The target was a cytochrome c-552/DMSO reductase-like haem-binding domain-containing protein from Nitrospinota: MEYCIESGECELSVDVAKITGEIPIDPTDSFWKDASRIHPQVVELGPQMMTNPKWPDPSIKSVKVTGVRNGSEIGLLLEWSDPSMENEIEVSATHTDQAALMFPLHAEKELPVITMGSEDEIVNIWQWRAIWEPALSTQPGSHGNNRRASVPAKERRSPVEDLTAAGFSTLTTQDEQDVMGFGVWQDKTWRVVFKRSLVNSDTADVQLKSSTAMAIAVWNGANRERNGQKGISNWILLRFK

The starting design was a 73-residue minibinder: SRPVRLFLRRLGRQLRALDDANQAALENGDNDDDDGWGGQQAMDPEQLEQSNRELFEYQLARFLRFLERRRRR

The two are predicted to dock like this:
């Protein structure tokens, strides 16, 4: 995977530290603040210039990324400044806050175009939405808030949806939903943990046996960001330590 | 140089992906679903040409910053 740094396909690398023991799902756990183990990296988010409409001036310009793994699981913490918590459906003015991680299924010689993959270059996406956080929702039952979710709200057990894509407008919910998540908004900052097994039996999921590429997207719902209207990173190298 | 050739290859793939997405929108109608990643609205030829220029200018600026950072190492 180091080839993507040399080619310029990956803008930077984030070290995924190897730890012993459990990876906490709660972003406020002191585990995520232990500087002796954890080496966060700031990742720049840029404009979305591929789809129409474009999004040339996203409100969120960077995200801090922390990666850890143990013998069986990976945990990724994303932290970004967001002046307001958008975890409710608004009819006309705002949308929910979101963050997503995108992984290529296969990257033997080059990475997919950073456009949600293509027919021969499938990607796995882990999509977090603030409205899917049960503890953050102010509405009764999640089924009433689920007008755009592909999984019925009453069956959702994670604020993260595991998805596959092979190009724009091809987003597909996977049958197996293997990604855990937990997001907390505090002091004008979202902190969101994504956690999954390193490998599984799902052929539509990325298998994280070694270093891989990852791309990040963040949506500020108060700035009317949804769909392609987001801040995005380029490919980054997740370097397994 | 090899970094320039790889940049041009990536840019070409991006421009093709944009054209393909536009073709799909023209054939299937606009997609405005909030699926979290990718609504696409169709563009006429003038809009597509402008979109291609904007993508090129943005990617070129990023590539020049990458080269500058590499030179400073």
């Amino acid at each position: 995977m180091e080839y993507c740094i040399e080619s310029g396909e990956c803008e930077l690398s984030v070290d995924v530290a190897k730890i012993t023991g459990e990876i906490p799902i709660d972003p406020t756990d002191s585990f995520w603040k232990d500087a002796s183990r954890i080496h966060p990296q700031v990742v720049e988010l840029g404009p979305q210039m591929m789809t129409n409409p474009k999004w040339p001036d996203p409100s969120i310009k960077s995200v801090k990324v922390t990666g850890v793994r143990n013998g069986s699981e990976i945990g990724l913490l994303l932290e970004w400044s967001d002046p307001s918590m958008e975890n409710e459906i608004e009819v006309s003015a705002t949308h929910t806050d979101q963050a997503a991680l995108m992984f290529p299924l296969h990257a033997e010689k080059e990475l997919p175009v950073i456009t949600m993959g293509s027919e021969d270059e499938i990607v796995n996406i882990w999509q977090w939405r603030a409205i899917w956080e049960p503890a953050l929702s102010t509405q009764p039952g999640s089924h009433g808030n689920n007008r755009r979710a592909s999984v019925p709200a009453k069956e959702r057990r994670s604020p993260v949806e595991d998805l596959t894509a092979a190009g724009f407008s091809t987003l597909t919910t996977q049958d197996e939903q293997d990604v855990m998540g937990f997001g907390v908004w505090q002091d004008k900052t979202w902190r969101v943990v994504f956690k999954r097994s390193l490998v599984n039996s799902d052929t539509a999921d990325v298998q994280l046996k070694s270093s891989t590429a990852m791309a990040i997207a963040v949506w500020n719902g108060a700035n009317r960001e949804r769909n392609g209207q987001k801040g995005i990173s380029n490919w980054i190298l997740l370097r397994f330590k | 140089s090899r970094p320039v050739r790889l940049f041009l290859r990536r840019l070409g793939r991006q421009l093709r992906a944009l054209d393909d997405a536009n073709q799909a929108a023209l054939e299937n109608g606009d997609n405005d679903d909030d699926d979290g990643w990718g609504g696409q609205q169709a563009m006429d030829p003038e809009q597509l040409e402008q979109s291609n220029r904007e993508l090129f200018e943005y990617q070129l600026a990023r590539f020049l910053r990458f080269l500058e950072r590499r030179r400073r190492r």

The site consisted mostly of target loops. The binder's first helix ran past target S7, E110, V113 and F168, and its second lay against P47, M49, M50 and K54. From the loop between the helices, binder W37 reached into a pocket formed by target A100, M102, M116, I125, A217 and W219.

All structures and outcomes here were computed, and binding was never measured. Each candidate was made from, and compared with, the best design so far, called the template.

The first candidate, N31T+Q40N+R70L, left the modelled interface about level. In the binder's loop, T31 lost the hydrogen bond to target S169, while N40 reproduced the glutamine's contacts with target T51 and the N52 backbone. R70, on the second helix, had only grazed target E6, so leucine there had little to lose.

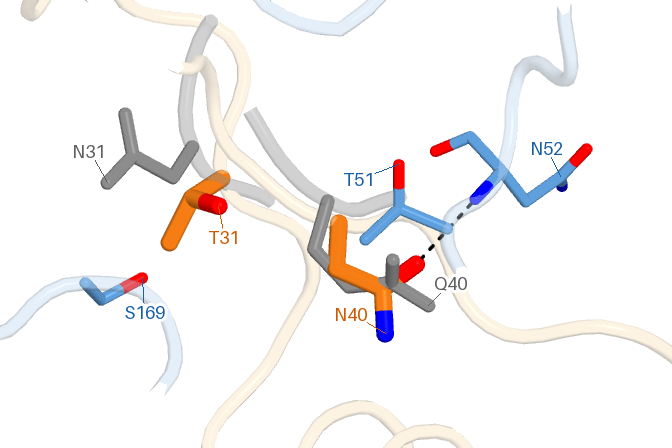
Q40N and N31T near target T51, N52 and S169, with old side chains in gray, new ones in orange and target residues in blue. These views use one predicted model apiece and draw its polar contacts as dashes; a bond that most other predictions lack is treated as absent in the text.

N31S alone made no appreciable difference either. Serine kept the hydrogen bond to target S169, one small polar group standing in for another.

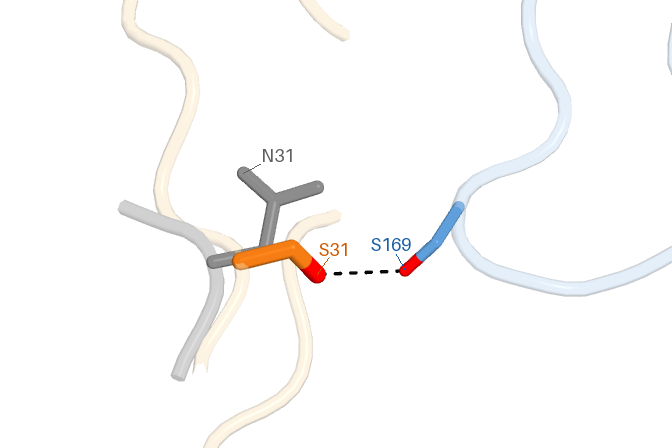
N31S beside target S169.

With G36T, the modelled interface held steady. The loop glycine had brushed several target residues, whereas threonine formed a backbone hydrogen bond to target N227, and binder D34 gained a salt bridge to target R226. These added polar contacts brought no net benefit.

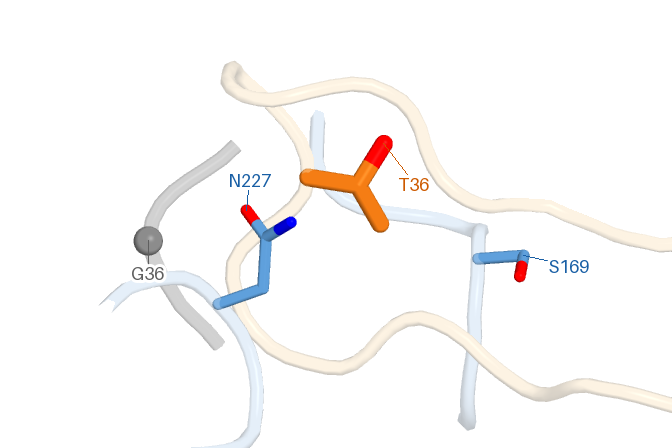
G36T near target S169 and N227, with the old binder laid onto the new pose.

D33G was also neutral. The backbone hydrogen bond from this loop position to target N227 faded to a light touch, suggesting that the bond was dispensable.

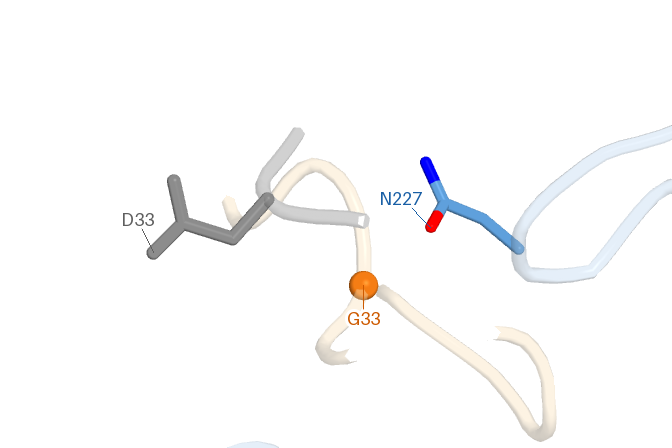
D33G beside target N227, with the old binder laid onto the new pose.

R13T+D35W+M43Y produced no overall change. On the first helix, T13 touched target V113 but gave up the arginine's salt bridges to E110 and E121. Binder R10 picked up a salt bridge to target E9 and hydrogen bonds to the L111 and P112 backbone, perhaps compensating. In the loop, W35 traded backbone hydrogen bonds for packing against target R129, and Y43 rested on N52 as methionine had.

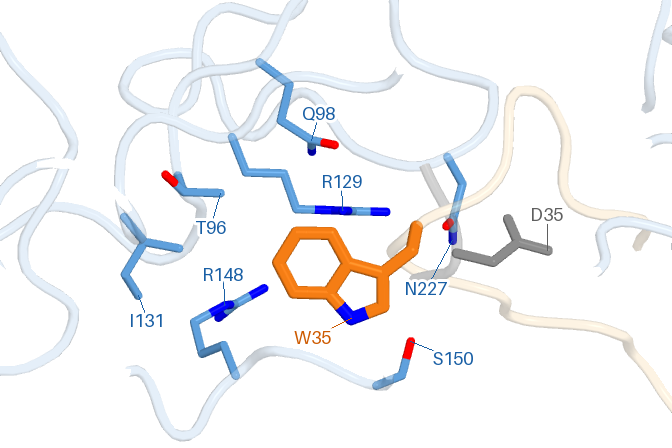
D35W among target Q98, R129, R148 and N227.

The modelled interface stayed much the same with L6I+N31Q+E54L. Binder I6 still met target S7, and Q31 still bonded to S169. On the second helix, L54 added contact with target M49, but binder Y58 lost its own contact with that methionine, so the packing was more redistributed than enlarged.

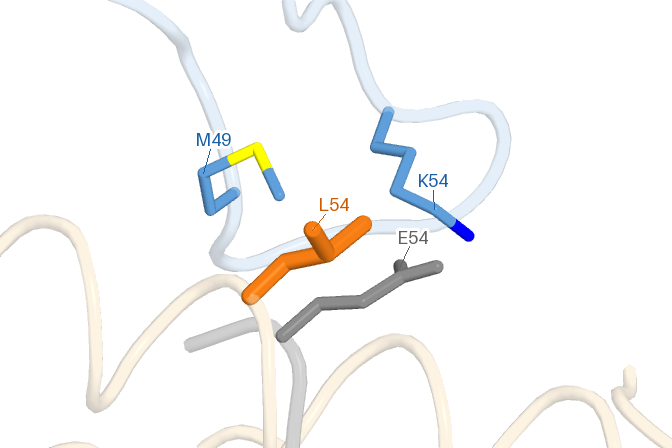
E54L beside target M49 and K54.

D34Y had no clear effect. The loop aspartate had lain against target R226 and made backbone hydrogen bonds to R129 and N227, while tyrosine merely skimmed R129. Again, polar contacts in this stretch seemed expendable.

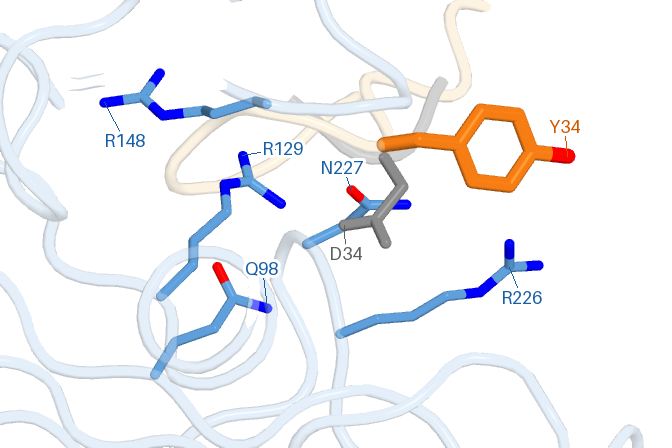
D34Y near target R129, R226 and N227.

With A24Y, the modelled interface improved. Alanine, on the first helix, had made no lasting contact, whereas tyrosine reached target F168 and S169. The larger ring probably bridged a gap and covered part of the phenylalanine's nonpolar face. As the only mutation, A24Y could take the credit, and this candidate became the template.

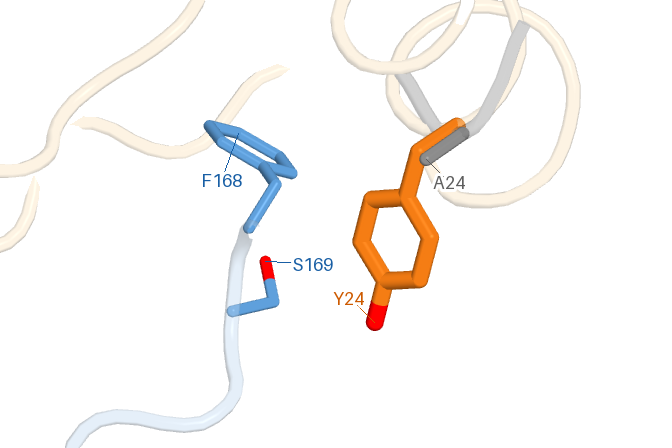
A24Y beside target F168 and S169.

G38F+Q41E+Q59E neither improved nor worsened the modelled interface. Where the loop glycine had made only glancing contacts, F38 nestled among target residues including Q48, M50, T51, M116 and F168. Binder E41 preserved the backbone hydrogen bonds to target N52, and position 59 on the second helix stayed clear of the target. The contacts did not explain why so much new packing yielded nothing.

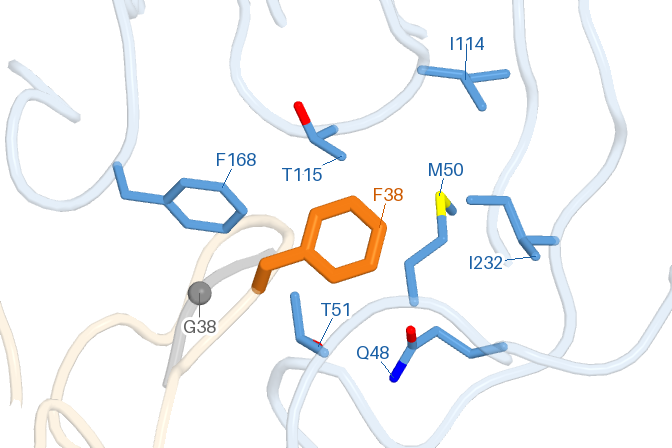
G38F among target Q48, M50, T51, T115 and F168.

D35N left matters essentially unchanged. The loop aspartate had touched target L171 and bonded to N227 through its backbone. Asparagine bonded to target R129 instead, apparently an even exchange.

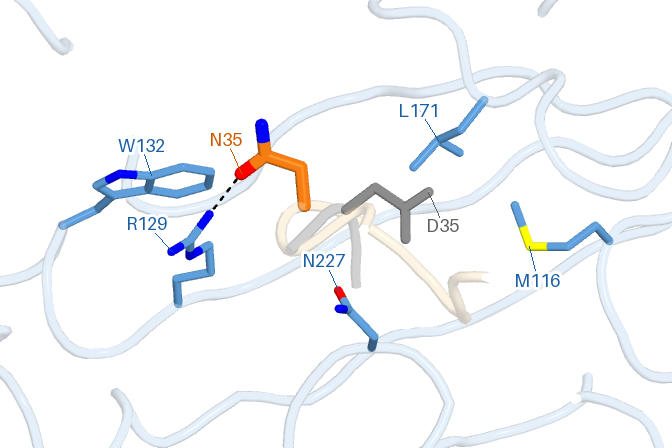
D35N near target R129, L171 and N227.

On R10H+Y24L+E54Q, the modelled interface deteriorated sharply. Binder H10 stayed against target E9 but lost the hydrogen bond to the S7 backbone. L24 no longer held F168 or S169, and Q54 exchanged a salt bridge with target K54 for contact with M49. Losing the helpful tyrosine plausibly contributed, but the three mutations could not be separated, and the template was kept.

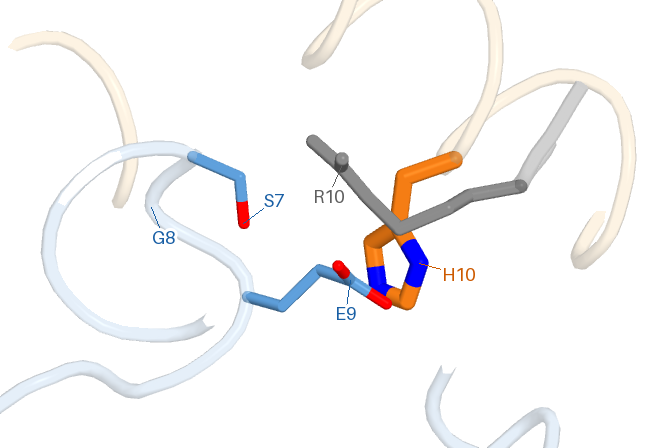
R10H beside target S7, G8 and E9.

S51E made the modelled interface deteriorate, though less severely. On the second helix, the serine's hydrogen bond to target K54 became a salt bridge, while binder Y24 lost touch with target S169. An exposed charge pair can yield little once the cost of shedding water is paid, and the longer side chain may have shifted the fit. The contacts did not settle the cause.

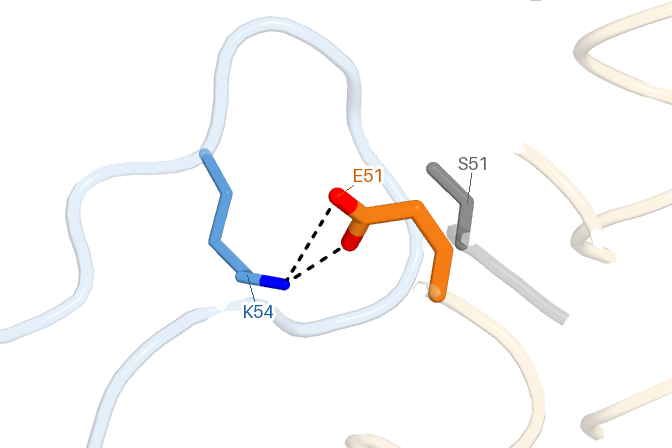
S51E beside target K54.

Q14Y+N31I+G38F improved the modelled interface and became the template, retaining Y24. On the first helix, Y14 covered target M50 and V113, as glutamine had. I31 replaced a faint contact with target S169 by packing against F168. F38 settled against target Q48, T51, I114, T115, M116 and K230, and its neighbours W37 and G39 gained backbone hydrogen bonds to target G228 and T51.

Greater nonpolar coverage was a reasonable explanation, but no single mutation could be credited. G38F had already appeared in a neutral candidate, so either its partners mattered here or its earlier companions had masked a benefit.

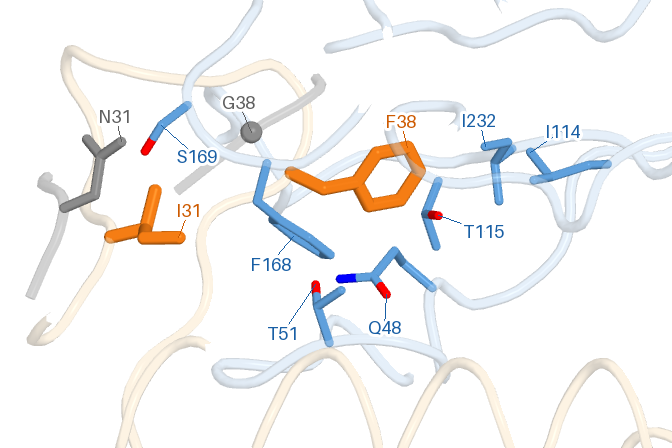
G38F and N31I near target Q48, T51, I114, T115 and F168.

D20A left the modelled interface where it was. Neither aspartate nor alanine at this first-helix position made steady contact with the target.

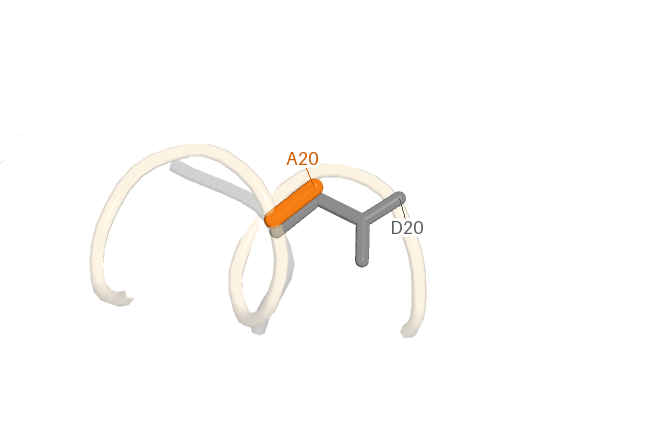
D20A, with no target residue close enough to be drawn.

Y14W+Q40F+M43Y came out about even with the template. Binder W14 kept target V113 but lost M50, which binder F40 and L18 now contacted. F40 gave up the hydrogen bond to the target N52 backbone, while Y43 gained one to K54. Binder W37 and F38 each shed some packing, so the larger rings seemed mainly to rearrange contacts.

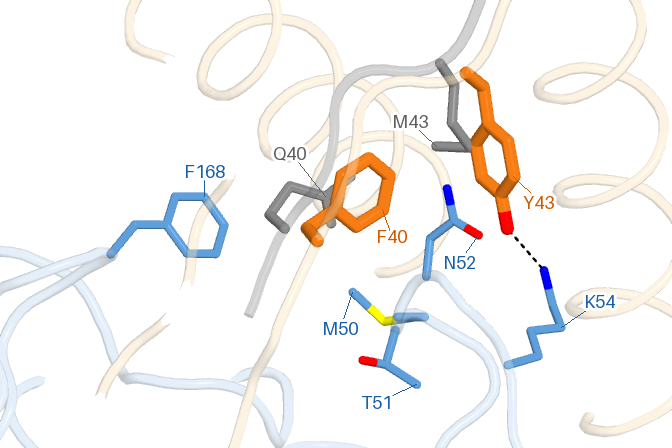
Q40F and M43Y near target M50, T51, N52, K54 and F168.

A21V+D33E+Q40N brought no real change to the modelled interface. On the first helix, V21 touched target T51 where alanine had touched F168. In the loop, E33 lost a salt bridge to target R226 but kept the backbone bond to N227, and N40 again matched glutamine's contacts.

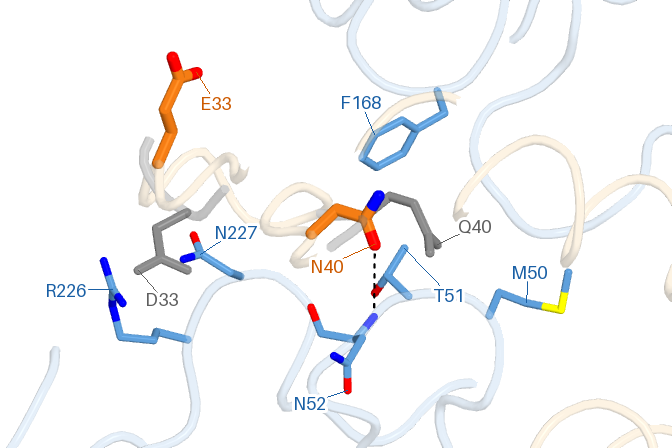
Q40N and D33E near target T51, N52, F168, R226 and N227.

The best design overall carried Q14Y+A24Y+N31I+G38F, and its modelled interface was confidently predicted and greatly improved over the start: SRPVRLFLRRLGRYLRALDDANQYALENGDIDDDDGWFGQQAMDPEQLEQSNRELFEYQLARFLRFLERRRRR

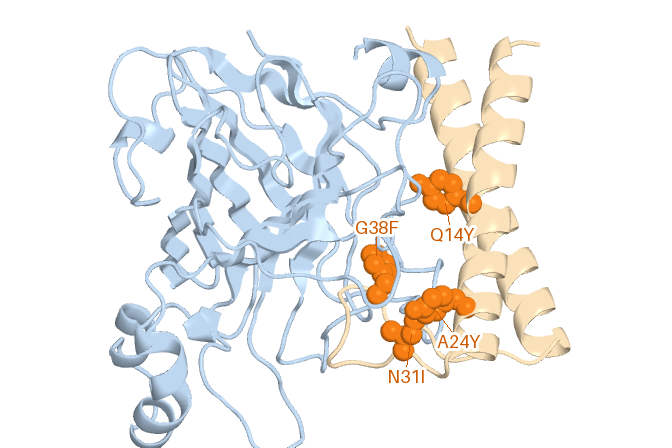
The whole final complex, with the target in pale blue, the binder in pale orange and side chains that differ from the start as orange spheres.

The predictions favored a binder that covered the target's nonpolar surface. The clearest case was tyrosine at binder position 24, against target F168. An aromatic ring at 14 over target M50 and V113, isoleucine at 31 against F168, and phenylalanine at 38 beside T51 and M116 were favored as a set.

Other positions appeared to carry the interface but were never mutated, so their roles rested on contacts alone. Binder W37 filled the hydrophobic pocket and hydrogen-bonded to target Q127, while L55 and Y58 supplied nonpolar packing around target M49. Binder R9 paired with target E110, and R13 did likewise, although a candidate lacking R13 held level.

The predictions gave little reason to add polar contacts at binder positions 33 to 36, where substitutions were neutral. They favored keeping the small serine at 51 rather than glutamate, and avoiding R10H+Y24L+E54Q, which stripped away the tyrosine's packing together with polar contacts on both helices.